# Mutating a minibinder against a Bacteroidales DUF4890 protein

The target is a DUF4890 domain-containing protein from Bacteroidales, and the sequence used may be just one domain of it. The site is mostly helical, with an adjoining loop, and mixes methionines and phenylalanines with many lysines and arginines.

Target sequence: MKTKIGILLVTICFSTVAFAQKPKERKEFSPEQMALKQAEMLKTRLQLNETQKKKVYELNLKYNKENKMLMEQMQELRKKMQELNQNKETELKGMLTPEQNAAYDMWKQDRKREMKKNFKTEKRPGTAQPRK

Starting binder, 77 residues in three helices: SKVKEIIDELEDEMEEELVNAPDPGFFLFLTLPVSEQRAQNRILENPDLSEEEIQEIEDALMEAFQRALRILIEFNQ

Here is the predicted structure of the unmutated complex.
Amino acid sequence: MKTKIGILLVTICFSTVAFAQKPKERKEFSPEQMALKQAEMLKTRLQLNETQKKKVYELNLKYNKENKMLMEQMQELRKKMQELNQNKETELKGMLTPEQNAAYDMWKQDRKREMKKNFKTEKRPGTAQPRK
Amino acid sequence: SKVKEIIDELEDEMEEELVNAPDPGFFLFLTLPVSEQRAQNRILENPDLSEEEIQEIEDALMEAFQRALRILIEFNQ
């Protein structure tokens, strides 16, 4: 129980950092909207008075804005690393014959399919056979 | 149920992250925070969720992440 509680606290903190990188047309909260919802949740849980709720709102807003900037930097890093991997793949395929390129593409598709299969199969430990 | 729908969506997103991750380090440091934010957004969108239901969603996310990481490590031997 203590280990699960500790993991959840760290996980929740990182989740707030990831919010700012979603496309704006989806269910994305602004730093202000998120701070309001966080303050309302804490008011209910901790029975905050109105003065405390306002202070909590301002605290969450400050850190939500800082987290948004950090998440934007992280998303740029993700994009650059994906581009680097794509460039490496392009150079590799430039060294291959057309037949070897076709085999490589099939192998990558088979790899992705197998990872998806294993992900779904291992999801049901009580109702599906465990993998060894 | 709403919980099952949220968990299924989070698992579908985790599956996509798994097959597109270049390496386990990317998954640990750059995928987990994104996945955690997606779960938090779903929880905030559904204020009717009980504490037990929120815990169920968070536990399912961590289990899916650990499962995906294990598979990724295996395939990146």
């Amino acid at each position: 129980m203590k280990t699960k509680i500790g993991i959840l606290l760290v996980t929740i903190c990182f989740s707030t950092v990831a919010f700012a990188q979603k496309p704006k047309e989806r269910k994305e909260f602004s730093p202000e909207q998120m701070a309001l919802k966080q303050a309302e949740m804490l008011k209910t849980r901790l029975q905050l008075n109105e003065t405390q709720k306002k202070k909590v709102y301002e605290l969450n807003l400050k850190y939500n804005k800082e987290n948004k900037m950090l998440m934007e930097q992280m998303q740029e890093l993700r994009k650059k690393m994906q581009e680097l991997n794509q460039n490496k793949e392009t150079e590799l395929k430039g060294m291959l014959t057309p037949e070897q390129n076709a085999a490589y593409d099939m192998w990558k598709q088979d790899r992705k399919r197998e990872m998806k299969k294993n992900f779904k199969t291992e999801k049901r430990p009580g109702t599906a056979q465990p993998r060894k | 149920s709403k919980v099952k729908e949220i968990i299924d969506e989070l698992e579908d997103e985790m599956e996509e992250e798994l097959v597109n991750a270049p390496d386990p380090g990317f998954f640990l440091f750059l995928t987990l925070p994104v996945s955690e934010q997606r779960a938090q957004n779903r929880i905030l969108e559904n204020p009717d969720l009980s504490e037990e239901e929120i815990q169920e969603i968070e536990d399912a996310l961590m289990e899916a992440f650990q499962r995906a990481l294990r598979i990724l490590i295996e395939f990146n031997q």

All structures and effects on binding here are computed predictions, not measurements. Mutations are always in the binder, and each variant is built on and compared with the running best, initially the starting design.

1. E36Q with Q37N leaves predicted binding about the same. In helix 2, the binder's Q37 hydrogen-bonds to the target's backbone at S15, T16, A18 and F19, while the shorter asparagine bonds at F14 and S15. Position 36 loses only a glancing contact. Neither mutation is kept.

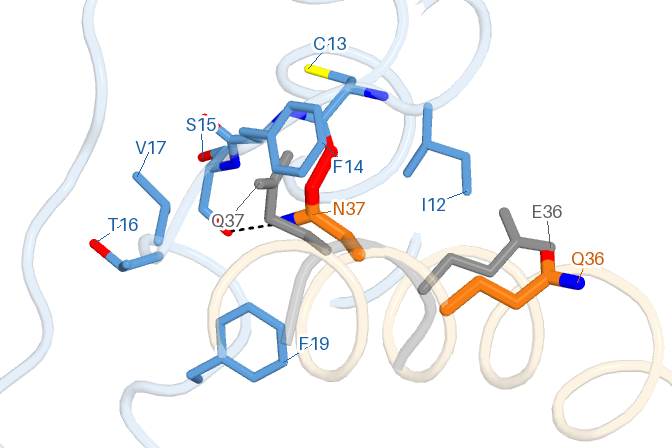
Q37N and E36Q near target F14, S15, T16 and F19, with old side chains gray, new ones orange and target residues blue. Each close-up shows one of several predicted models, with close polar atoms joined by dashes; the description keeps to bonds found in a majority of the models.

2. L44I makes no real difference to the prediction and is dropped. Isoleucine keeps this helix 2 position against target F29, M34 and K37 and adds Q38. Either hydrophobic shape seems to serve.

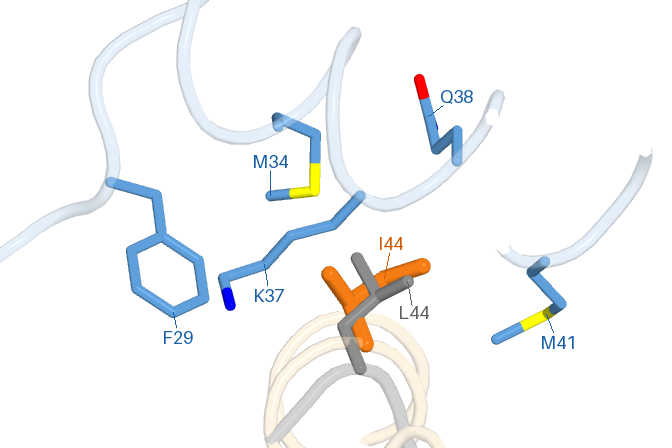
L44I with target F29, M34, K37 and Q38.

3. F26Y gives a better predicted binder and becomes the running best. The helix 2 ring still lies against target R78, M81 and Q82, and now hydrogen-bonds to Q82. The binder's N20 also gains a backbone hydrogen bond with Q82. Tyrosine probably suits this partly polar patch because it adds a hydroxyl without giving up the ring.

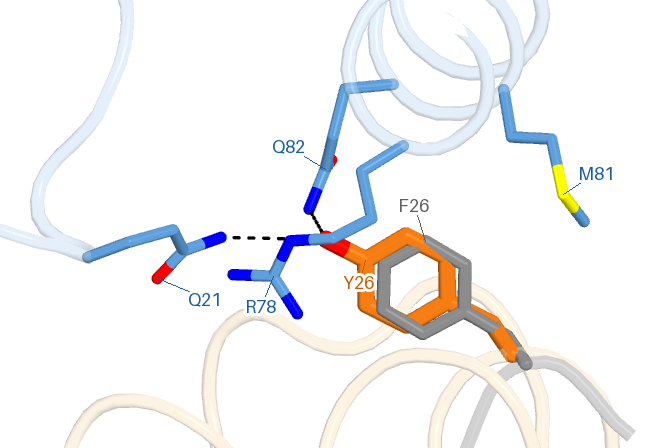
F26Y with target R78, M81 and Q82.

4. E5F, P33V, L44A and E63L together have a strongly negative predicted effect. Alanine 44 trades target K37 and Q38 for F29, and leucine 63 loses glutamate's hydrogen bond to the target's R124 backbone. Valine 33 adds target M71, while position 5 stays off the interface. The binder shifts and loses backbone hydrogen bonds with target R78 and Q82, but no single mutation can be blamed.

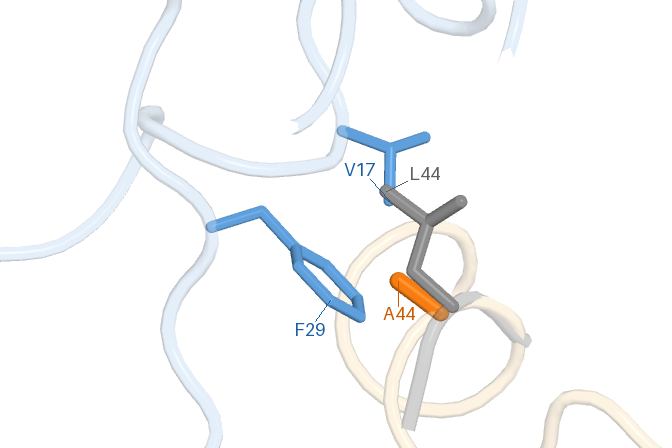
L44A with target V17 and F29, the old binder laid onto the new pose.

5. E15L, L18D, Y26H and F75A are expected to hurt badly, and the binder can no longer be placed reliably. The original residues cover much of the site: E15 meets target K116, F119 and K120, L18 meets M115 and F119, Y26 meets R78, M81 and Q82, and F75 meets R111, E114 and M115. Removing so much nonpolar surface, and putting a charge beside M115 and F119, plausibly undoes the fit.

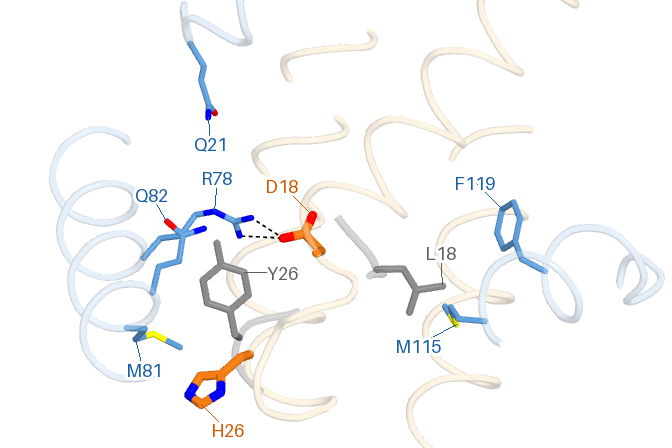
Y26H and L18D with target R78, M81, Q82, M115 and F119.

6. With N41Y and E45D, the predicted effect is positive, and both join the running best. In helix 2, asparagine 41 only grazes target F29 and M34, whereas tyrosine rests against both and against E28. Aspartate 45 gives up a salt bridge to target R26, but touches K27 and keeps F29. The ring's broader contact is an appealing explanation, though the pair is not separated.

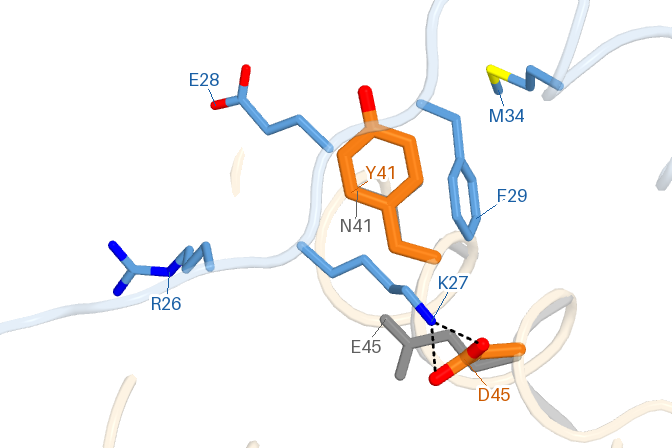
N41Y and E45D with target R26, K27, E28, F29 and M34.

7. V19F, P33I, I43W and D45E make a far poorer predicted binder. Phenylalanine 19, in helix 1, trades target K112 for F119, and the neighboring binder L18 loses both M115 and F119 as the pose moves. The larger ring may be crowding it out. Isoleucine 33 keeps target M74, tryptophan 43 finds no lasting partner, and glutamate 45 regains the bridge to target R26.

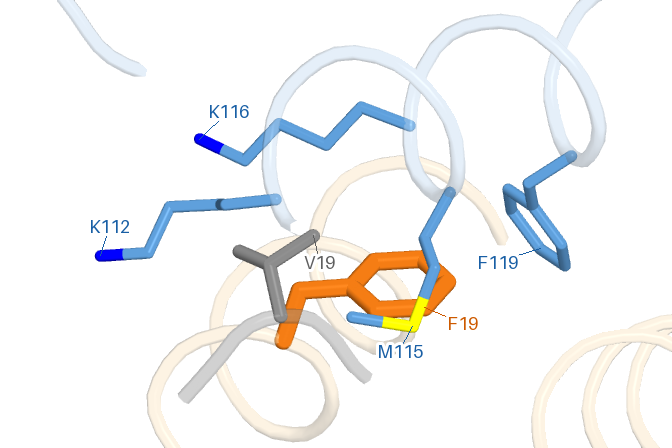
V19F with target K112, M115, K116 and F119.

8. D45E with A68F is expected to hurt a great deal. The small A68 in helix 3 sits against target F119, yet phenylalanine scarcely reaches it, which suggests there is no room for a ring. Glutamate 45 loses target K27, and the backbone hydrogen bonds with target R78 and Q82 also go. Since earlier running bests carry E45, suspicion leans toward A68F.

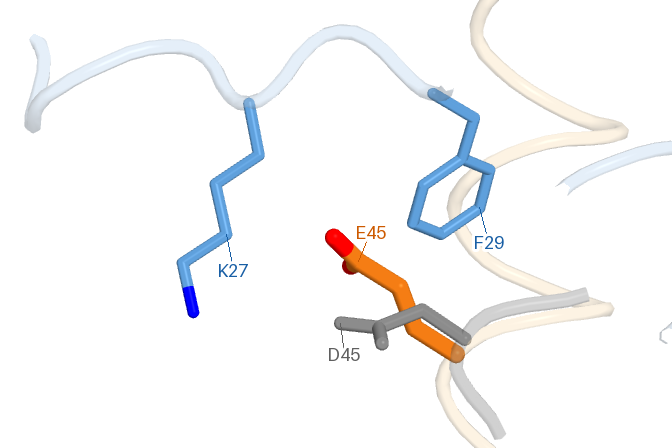
D45E with target K27 and F29.

9. For Y26H with R70G, the predicted effect is negative. Histidine retains only target M81, giving up R78 and the hydrogen bond to Q82. The binder's R70 has no stable target contact to lose here, although glycine could weaken helix 3.

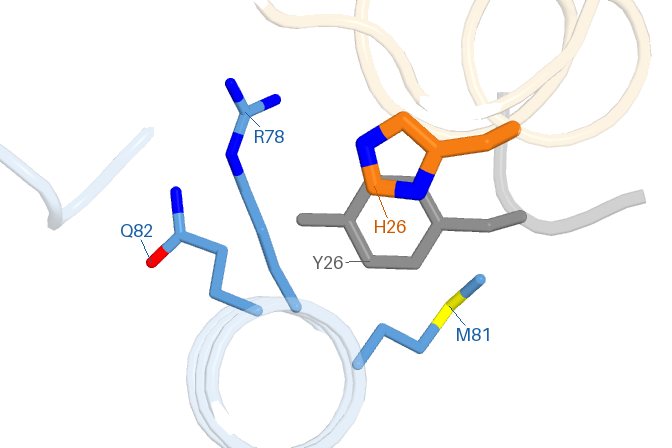
Y26H with target R78, M81 and Q82.

10. P22G with Y26S yields a poorer predicted binder. Serine, too, holds only target M81. Glycine loosens the contact with target N85 and probably makes the binder's loop more flexible. Both this variant and the previous one fit a need for a large ring at 26, though neither isolates it.

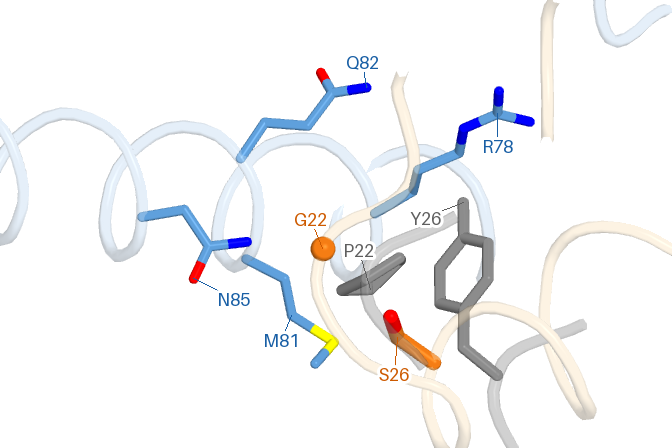
Y26S and P22G with target R78, M81, Q82 and N85.

11. E51D is neutral in the prediction and is not kept. In helix 3, glutamate touches target R45 and aspartate forms a salt bridge with it. Such a bridge may add little when water competes for both charges.

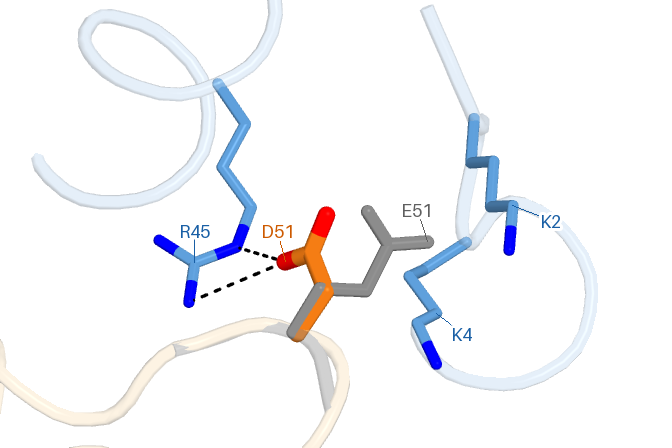
E51D with target K2, K4 and R45, the old binder laid onto the new pose.

12. E15K leaves predicted binding essentially unchanged and is also set aside. Reversing this helix 1 charge removes the salt bridge to target K120, but lysine still lies along K116 and F119. The side chain's carbon stretch seems to matter more than its charge.

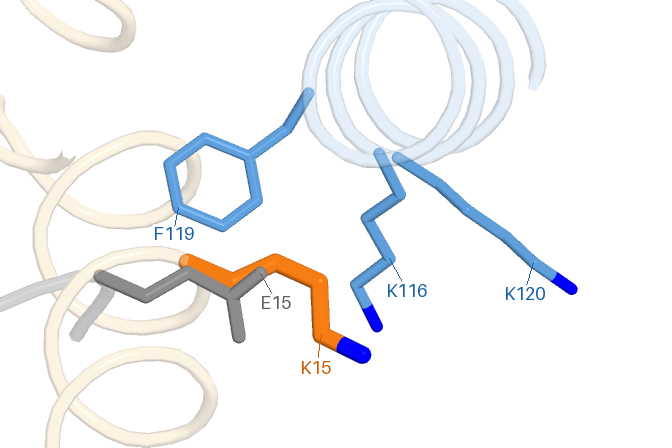
E15K with target K116, F119 and K120.

13. E11Q, R38S, R67Q and F75L have a large negative predicted effect. In helix 3, glutamine 67 keeps target E122 but loses K123 and arginine's hydrogen bond to the F119 backbone. Leucine 75 gains a backbone hydrogen bond with target R111, but its side chain covers only M115. Glutamine 11 loses the bridge to target K123. Serine 38 removes a like-charge pairing with target R26 and R78, but any relief appears outweighed.

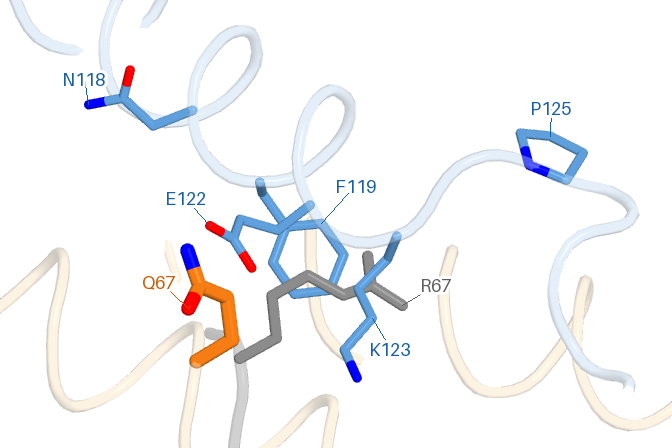
R67Q with target F119, E122 and K123.

14. L30F is expected to hurt. Leucine in helix 2 sits against target L77 and R78, with a backbone hydrogen bond to R78. Phenylalanine adds M74 and M81 but loses that bond. Nearby, binder N20 and Y26 lose contacts with target Q82, and binder P22 leaves N85. The extra bulk probably props its neighbors away from the surface.

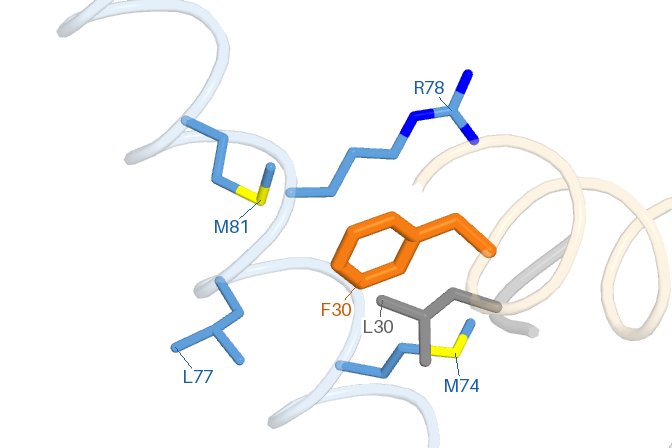
L30F with target M74, L77, R78 and M81.

15. The variant with P33M, R38E, D45E and F75M is a much poorer predicted binder. Methionine 33 keeps target M74, and methionine 75 keeps target R111, E114 and M115. Glutamate 38 loses target R26 rather than pairing with it, and glutamate 45 loses target K27. These modest contact changes do not explain so large a drop.

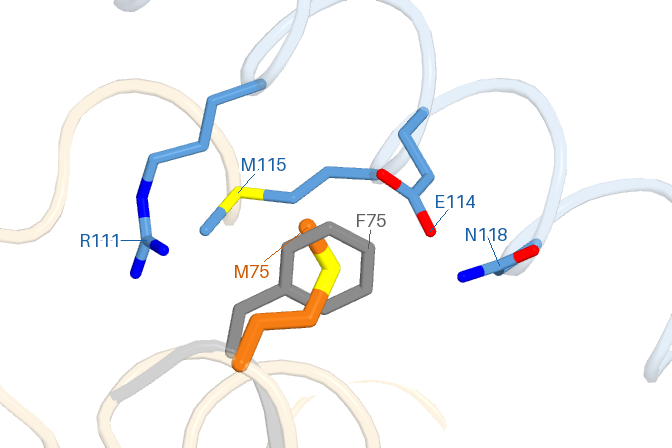
F75M with target R111, E114 and M115.

16. L18D, N20Q, Y41L and R67N are expected to hurt severely, leaving no trustworthy placement for the binder. They alter the residues that meet target M115 and F119, Q82, the loop at F29, and the F119 backbone, respectively. L18D is shared with variant 5, which also loses its placement, so a charge there is suspect, though never tested alone.

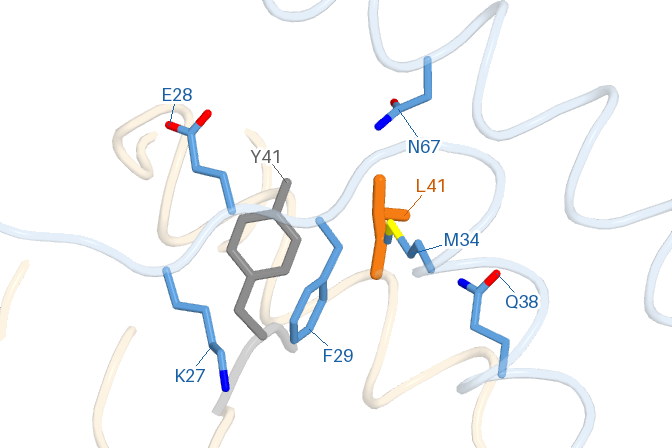
Y41L with target E28, F29 and M34, the variant laid onto the earlier design's pose.

17. M14I, S35M, E63I and N76S are expected to help, and all are kept. Isoleucine 14 preserves the helix 1 contact with target F119. Neither methionine 35 nor isoleucine 63 holds onto the target, and serine 76 loses the hydrogen bond to target R111. Elsewhere, binder D8 gains a salt bridge to target K123, and binder T31 a hydrogen bond to target R78. The benefit may be indirect, since the mutated residues' own contacts do not account for it.

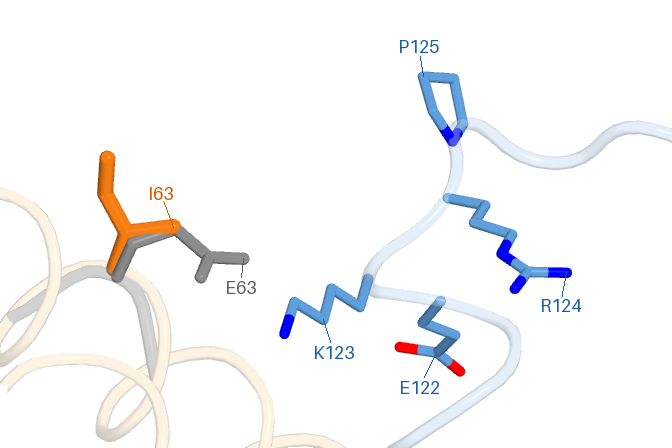
E63I with target E122, K123 and R124.

Variant 17 is the best design overall. It carries M14I, F26Y, S35M, N41Y, E45D, E63I and N76S, and is a far better predicted binder than the start, with a confidently modelled interface.

Final sequence: SKVKEIIDELEDEIEEELVNAPDPGYFLFLTLPVMEQRAQYRILDNPDLSEEEIQEIEDALMIAFQRALRILIEFSQ

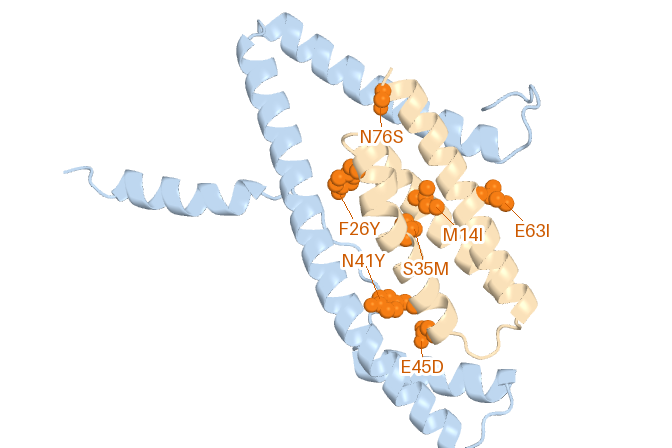
The final complex, with the target pale blue, the binder pale orange and side chains that differ from the start as orange spheres.

## What this target wants

The predictions favor hydrophobic cover over target M115 and F119, supplied by binder I14, L18, V19, a small A68, I71 and F75. A long R67 completes that patch by reaching the target's F119 backbone. Along target M74 to Q82, they favor tyrosine at binder position 26 and leucine at 30, the two preferences backed by single mutations that change the outcome. At the target's K27 to F29 loop, they favor binder Y41 and D45 as a pair, with leucine or isoleucine at 44 nearby.

Salt bridges from binder positions 15 and 51 appear optional. The predictions argue against a bulky ring at binder position 30. More tentatively, because these come in combinations, they also disfavor rings at 19 and 68, a charge at 18, and smaller side chains at 26, 67 and 75.